Q: What surface does this antibody Fv cover on its target, an ABM domain-containing protein from the SAR116 cluster?

A: A helical face that mixes acidic side chains with hydrophobic patches. Every structure and binding outcome here is computed, and none is measured.

Q: Here are the starting sequences.

Target: MSSLDNSVIGINAILKPKDAGREWRNFVENLVLINKEKGYAFLYEIYELDGIVHLHQRFKDAVAYKKQFEFFSAEIAEEFYGFFEVQKIAVYGEVSKDIHKALAGINAKFFSTVARF

Binder: VH: EVQLQESGPSLVKPSQTLSLTCSVTGDDNTLTNWSWIRKFPGNKLEYMGYIDVTGRTDYHPSLKSRISITRDTSKNQYYLQLNSVTTEDTATYYCASQSGVVWGAGTTVTVSS VL: DIVLTQSPATLSVTPGDSVSLSCRASQSVDNDLHWYQQKSHESPRLLIKYASTLESGIPSRFSGSGSGTDFTLSINSVETEDFGMYFCQQRNSFPYTFGGGTKLEIK

This is the structural model for those sequences.
């Protein structure tokens, strides 16, 4: 077995809350719990500094990410975009062709995996 | 804030094609799936189908032979076509996000001679 | 198709009463059961998602419970603005389906 886990798909997003209030934090707490229950991501983290929000996600493989992507577009996206403007998206690893096209359509940047564990 | 508005004819004759447009405004850089739902007289709701971000659709089996959901992403518009309508297609038609968070105001369509 | 059966069909109450509305699925929908309110001449409004999660902006007097086939929407201390139709929806299996609705009306 390889000691490197190169099948993992990563998503890092930089977000800006549309409202300075506390409602987006409540939304995010619920979002994290929902994603924990679904279990598609093995890492789902949200951080803030000075009104800039970082969302980091990691998936075992492209199949797991496809499930997350489909769940997001069907169930989460509308409310998510009600709270956040997406500043940047980085995609790490090889996603399916149709998902690649959709993410490129929202100006995501794509990176090949070099090494990880 | 995302807003949805349906537009199209309020009266359609039997055997004609019903064509409706859903215009989406206030939706920036989104990966959202859009649905068509109708409400019959008597308060019964039917989920007609959706279109996803890749252009793939799923349709209610009872409508599959005569429904089409399409999109124009440059205009941020989503379209419903329902062929060969009968009086049983009389309903209020809504577009909505697949999540059900946002709905249009609805447009009432009567199918009558 | 998964059939959702809502009961009662009509529920007459006085403002301040607490009530429960039932939705039963013909087969398991896990927690993929959602509740909507629709008042006269308005579009449906999402209240509860995934059986028990309160939608943003919905008053805390609304709550949901259940999983599998049996689901309940509860309203603690009904207010005059709460009267109208309530629908459950499953999104576990396509075609997605709605229940027949419960009308909440003033006694």
């Amino acid at each position: 077995m390889s000691s490197l886990d190169n099948s993992v798909i990563g998503i890092n997003a930089i977000l800006k809350p549309k409202d300075a209030g506390r409602e987006w934090r409540n939304f995010v707490e619920n979002l994290v719990l929902i994603n924990k229950e679904k279990g598609y991501a093995f890492l789902y983290e949200i951080y803030e500094l000075d009104g800039i929000v970082h969302l980091h996600q990691r998936f075992k493989d492209a199949v797991a990410y496809k499930k997350q992507f489909e769940f997001f577009s069907a169930e989460i996206a509308e409310e998510f975009y009600g709270f956040f403007e997406v500043q940047k998206i980085a995609v790490y690893g090889e996603v399916s062709k149709d998902i690649h096209k959709a993410l490129a359509g929202i100006n995501a940047k794509f990176f090949s995996t070099v090494a990880r564990f | 804030e995302v807003q949805l508005q349906e537009s199209g004819p309020s009266l359609v004759k039997p055997s004609q094609t019903l064509s409706l447009t859903c215009s989406v405004t206030g939706d920036d850089n989104t990966l959202t799936n859009w649905s068509w739902i109708r409400k019959f007289p008597g308060n019964k709701l039917e989920y007609m189908g959706y279109i996803d971000v890749t252009g793939r659709t799923d349709y209610h089996p009872s409508l599959k032979s005569r429904i089409s959901i399409t999109r124009d992403t440059s205009k941020n518009q989503y379209y419903l076509q329902l062929n060969s309508v009968t009086t049983e297609d009389t309903a209020t038609y809504y577009c909505a996000s697949q999540s059900g968070v946002v709905w249009g105001a609805g447009t009432t369509v009567t199918v009558s001679s | 198709d998964i059939v959702l059966t809502q009961s009662p069909a009509t529920l007459s109450v006085t403002p301040g009463d607490s009530v429960s509305l039932s939705c039963r699925a013909s087969q398991s929908v896990d927690n993929d059961l959602h509740w909507y309110q629709q008042k006269s001449h308005e579009s449906p409004r999402l209240l509860i998602k995934y059986a028990s999660t309160l939608e943003s902006g919905i008053p805390s007097r609304f709550s949901g419970s259940g999983s599998g086939t049996d689901f309940t929407l509860s309203i603690n201390s009904v207010e005059t603005e709460d009267f109208g139709m309530y629908f459950c929806q499953q999104r576990n299996s396509f075609p997605y389906t709605f229940g027949g609705g419960t009308k909440l009306e003033i006694k």

How do we refer to them?

A: Numbering is sequential along each chain. Binder residues carry HC or LC, for heavy or light chain; the others are the target's. Each mutant is built on and compared with the template, the best design so far.

Q: How does HC L31->V + HC Q98->F look for binding?

A: Very poor; predicted binding deteriorates sharply. In the template, HC L31 nestles among F69, F72, A102 and I106, and HC Q98 rests on A74. The mutant has no reliable pose, so its contacts are unknown.

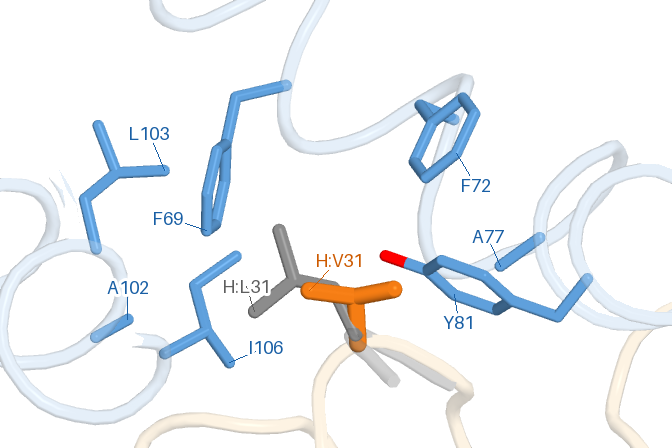
HC L31->V overlaid on the template's pose near F69, F72 and I106, with the old side chain gray, the new one orange and target residues blue. Each close-up shows one of several predicted models, with close polar atoms joined by dashes; the text goes by what most predictions agree on, which may be fewer bonds.

Q: Which way does HC L31->V + LC Y50->F shift affinity?

A: Downward, by prediction. The shorter valine touches Y81 and I106 but loses F69, F72 and A102. Phenylalanine trades the tyrosine's hydrogen bond to E75 for packing against I34, F71 and E75. Either mutation could be responsible.

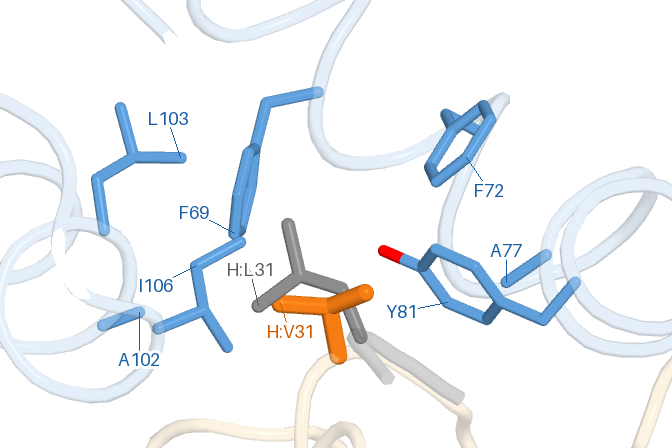
HC L31->V with F69, F72, Y81 and I106.

Q: Is HC T30->I likely to harm binding?

A: No, it is predicted to be about neutral. The side chain exchanges Y81 for I106, apparently an even trade. The template stays.

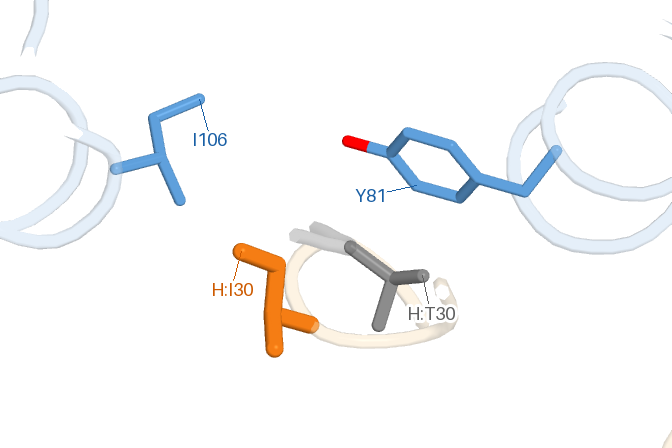
HC T30->I with Y81 and I106.

Q: What is the outlook for HC L31->V + HC N33->L?

A: Much weaker predicted binding, with no trustworthy pose. HC N33 hydrogen-bonds to S73 through both backbone and side chain. Leucine cannot make the side-chain bond, which may compound the shortening of HC L31.

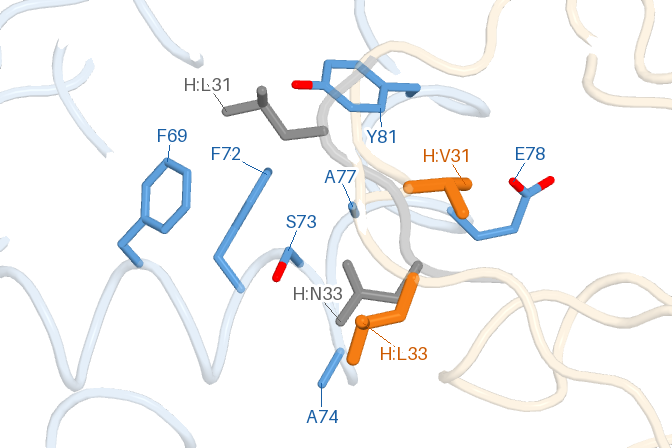
HC L31->V + HC N33->L overlaid on the template's pose near F69, S73 and A74.

Q: Predict the direction for HC T32->V + LC Y50->I.

A: Upward; affinity likely rises, and this becomes the template. Valine replaces a hydroxyl with a methyl and settles against A77 and E78, which threonine only grazes. Isoleucine gives up the E75 hydrogen bond and merely brushes I34, while HC V53 gains contact with S73. Closer packing plausibly explains the gain, though neither mutation is isolated.

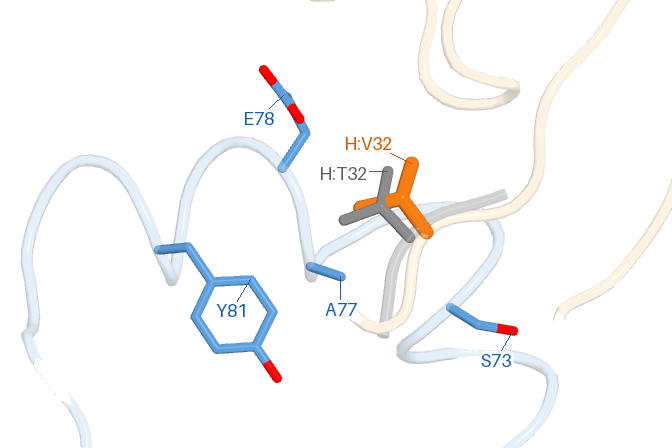
HC T32->V with A77, E78 and Y81.

Q: Would HC V53->P be harmful?

A: No, likely beneficial, and it is carried forward. Proline touches F69 and S73 just as valine does, but HC V32 now reaches Y81 and HC T54 reaches F69. The ring may hold the loop in a better-fitting shape.

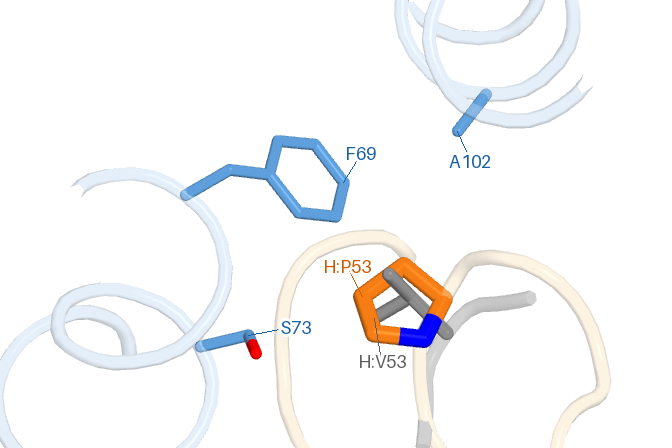
HC V53->P with F69 and S73.

Q: How does HC L31->I + HC V101->W look?

A: Very poor in the model, which finds no dependable pose. Isoleucine branches nearer the backbone than leucine and may fit badly by F69 and F72. Tryptophan may be too bulky where valine meets E78.

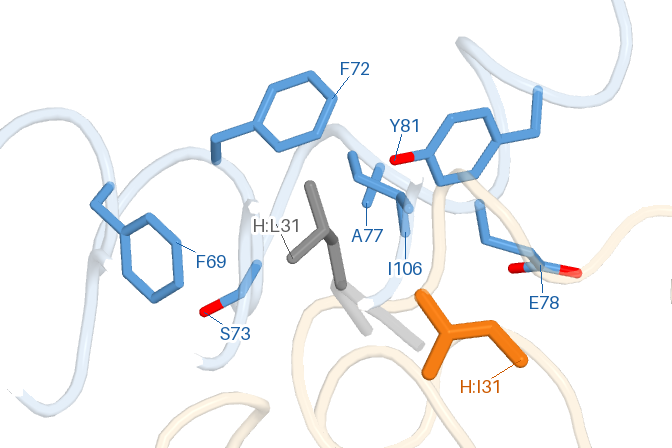
HC L31->I overlaid on the template's pose near F69, F72 and Y81.

Q: Where does HC L31->N + HC V101->N + LC S56->Q send affinity?

A: Down, according to the prediction. HC N31 hydrogen-bonds to the A102 backbone and keeps I106, but leaves F69, F72 and Y81. HC N101 hardly reaches E78, LC Q56 loses serine's faint touch on E79, and the hydrogen bond from HC S97 to E78 disappears. The new polar bond seems poor compensation.

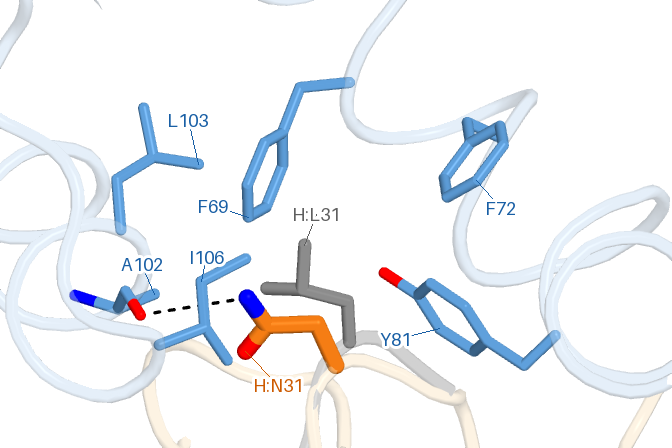
HC L31->N with F69, Y81, A102 and I106.

Q: Is HC S99->A + LC D32->R + LC E55->M likely to hurt?

A: No, it is predicted to help and becomes the template. Alanine preserves the backbone hydrogen bond to A74 and the contact with E75. The LC mutations remove negative charges beside E75 and E79. Relieved repulsion is a plausible cause, even though the arginine sits near the positive K38.

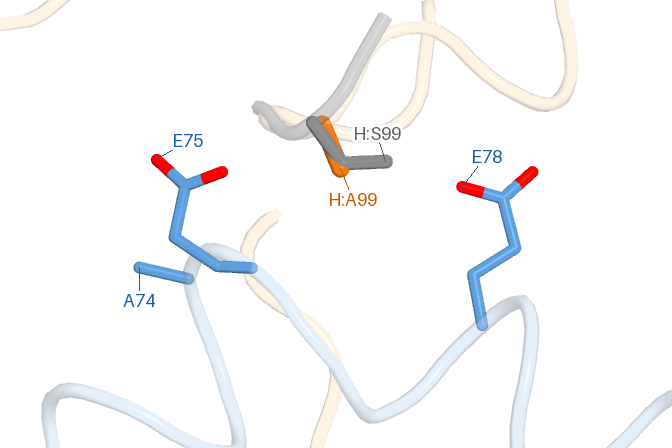
HC S99->A with A74, E75 and E78.

Q: How does binding fare with HC T30->W + HC P53->W + LC R32->W?

A: It is predicted to deteriorate greatly, despite new contacts. HC W30 moves from Y81 to I106, HC W53 hydrogen-bonds to S73 and spreads over F69, D98, I99 and A102, and LC W32 meets K38, F71 and E75. However, HC L31 loses I106, HC V32 loses Y81, and HC N33 loses a hydrogen bond to S73. The added bulk may dislodge that loop.

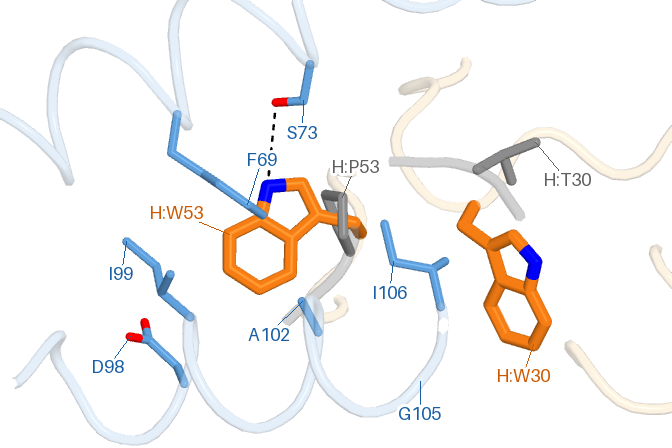
HC P53->W + HC T30->W with F69, S73, I99 and I106.

Q: Which direction for HC Q98->K + HC A99->S + LC I50->Y?

A: Steeply downward in predicted affinity. Lysine keeps glutamine's contact with A74, and tyrosine regains the E75 hydrogen bond. Serine bonds to E78, but the backbone hydrogen bond to A74 is gone. That loss may matter, though its cause is unclear.

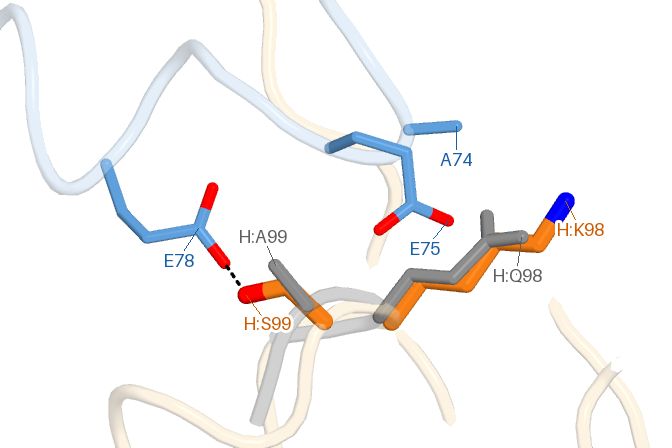
HC A99->S + HC Q98->K with A74, E75 and E78.

Q: Does HC W34->R + HC A99->S harm binding?

A: No, a benefit is expected, and both mutations join the template. The tryptophan has no stable target contact, whereas arginine forms a salt bridge with E78. Serine keeps the A74 backbone bond this time, so the bridge is the likelier contributor. HC N29 also gains Y81, although HC L31 loses F72 and HC D27 nears the like-charged E78.

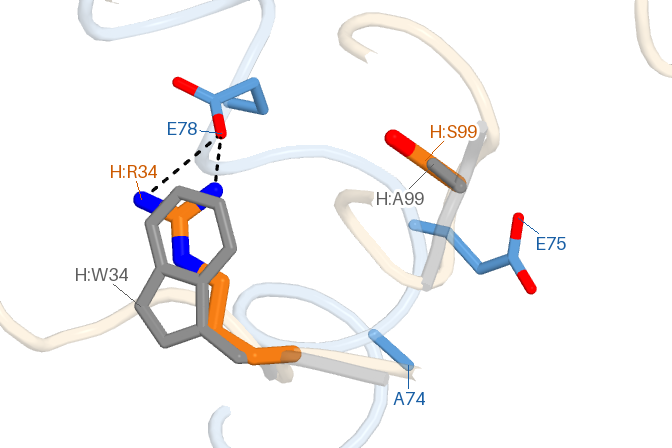
HC A99->S + HC W34->R with A74, E75 and E78.

Q: How does HC V32->A + LC K49->R look?

A: Poor; modelled binding weakens. Arginine retains lysine's salt bridge to E79, but alanine is too short to reproduce valine's packing on A77, E78 and Y81. That probably explains the drop.

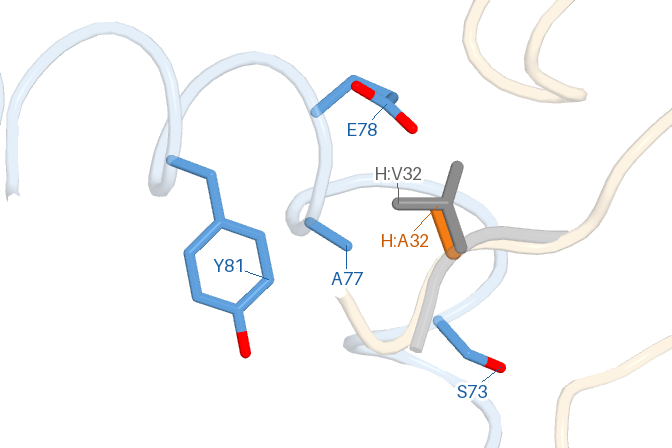
HC V32->A with A77, E78 and Y81.

Q: Predict the shift for HC P53->I.

A: Far downward; affinity likely falls sharply. Isoleucine still touches F69 and S73, but HC L31 loses F69 and A102. A larger side chain without proline's constraint seems to disturb the neighboring loop.

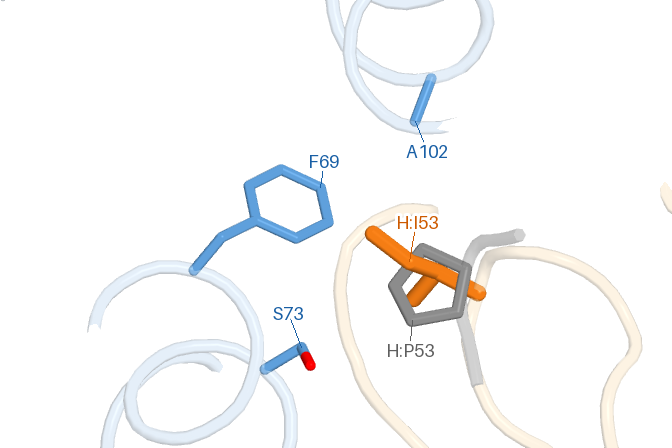
HC P53->I with F69, S73 and A102.

Q: Is HC N33->M + HC V101->G likely to be harmful?

A: Yes, severely so in the prediction. Methionine keeps the backbone bond to S73 but cannot make the side-chain one. Glycine gives up valine's packing on E78 and E79. The HC R34 salt bridge vanishes too, and a new bond from HC S99 to E78 apparently cannot compensate.

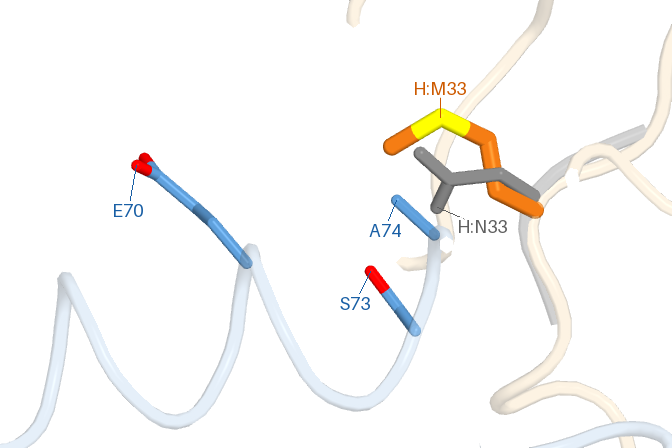
HC N33->M with S73 and A74.

Q: What about binding with HC P53->I + LC R32->N?

A: It is predicted to be much poorer. Asparagine removes the charge near K38 but makes no lasting contact. Isoleucine adds A102, while HC L31 and HC T54 both lose F69. Since HC P53->I alone fares badly, it is the likely cause.

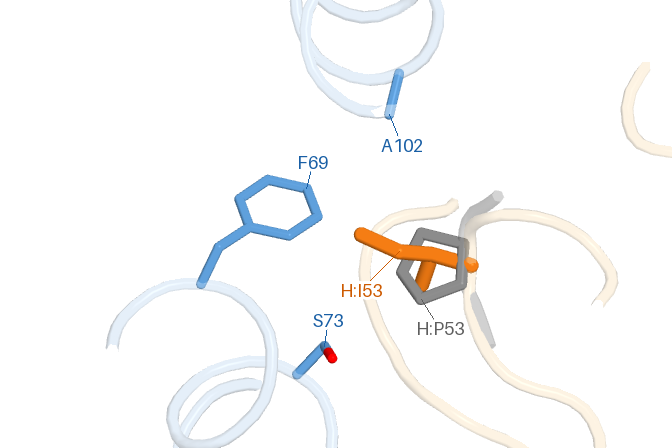
HC P53->I with F69, S73 and A102.

Q: Which design is best overall?

A: The one carrying HC T32->V + HC W34->R + HC V53->P + LC D32->R + LC Y50->I + LC E55->M. Its modelled interface is confident, and its predicted binding is far better than the start's.

Final design: VH: EVQLQESGPSLVKPSQTLSLTCSVTGDDNTLVNRSWIRKFPGNKLEYMGYIDPTGRTDYHPSLKSRISITRDTSKNQYYLQLNSVTTEDTATYYCASQSGVVWGAGTTVTVSS VL: DIVLTQSPATLSVTPGDSVSLSCRASQSVDNRLHWYQQKSHESPRLLIKIASTLMSGIPSRFSGSGSGTDFTLSINSVETEDFGMYFCQQRNSFPYTFGGGTKLEIK

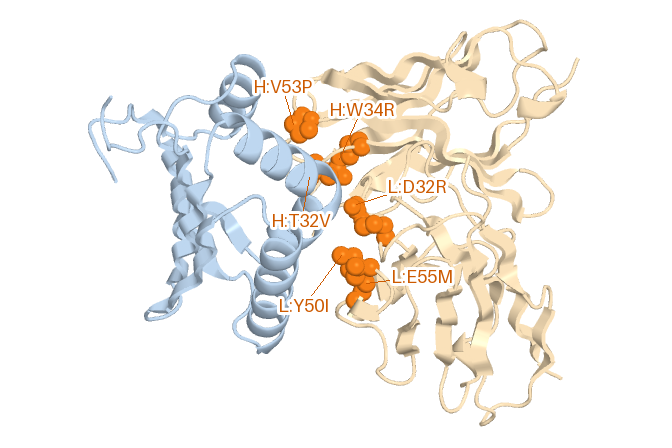
The final complex, with the target pale blue, the binder pale orange and side chains that differ from the start as orange spheres.

Q: So what does this target want from a binder?

A: The predictions favor snug, moderately sized nonpolar side chains: leucine at HC 31 against F69, Y81, A102 and I106, valine at HC 32 over A77 and Y81, proline at HC 53 by F69, and valine at HC 101 against E78 and E79. They favor HC N33 bonding to S73, and serine or alanine at HC 99 with its backbone bonded to A74. The acidic E75, E78 and E79 suit the positive LC R91, HC R34 and LC K49.

They disfavor acids at LC 32 and LC 55, larger residues at HC 53, and added bulk that displaces the loop around HC L31. Most of these preferences come from combined mutations, so only the one for proline at HC 53 is isolated.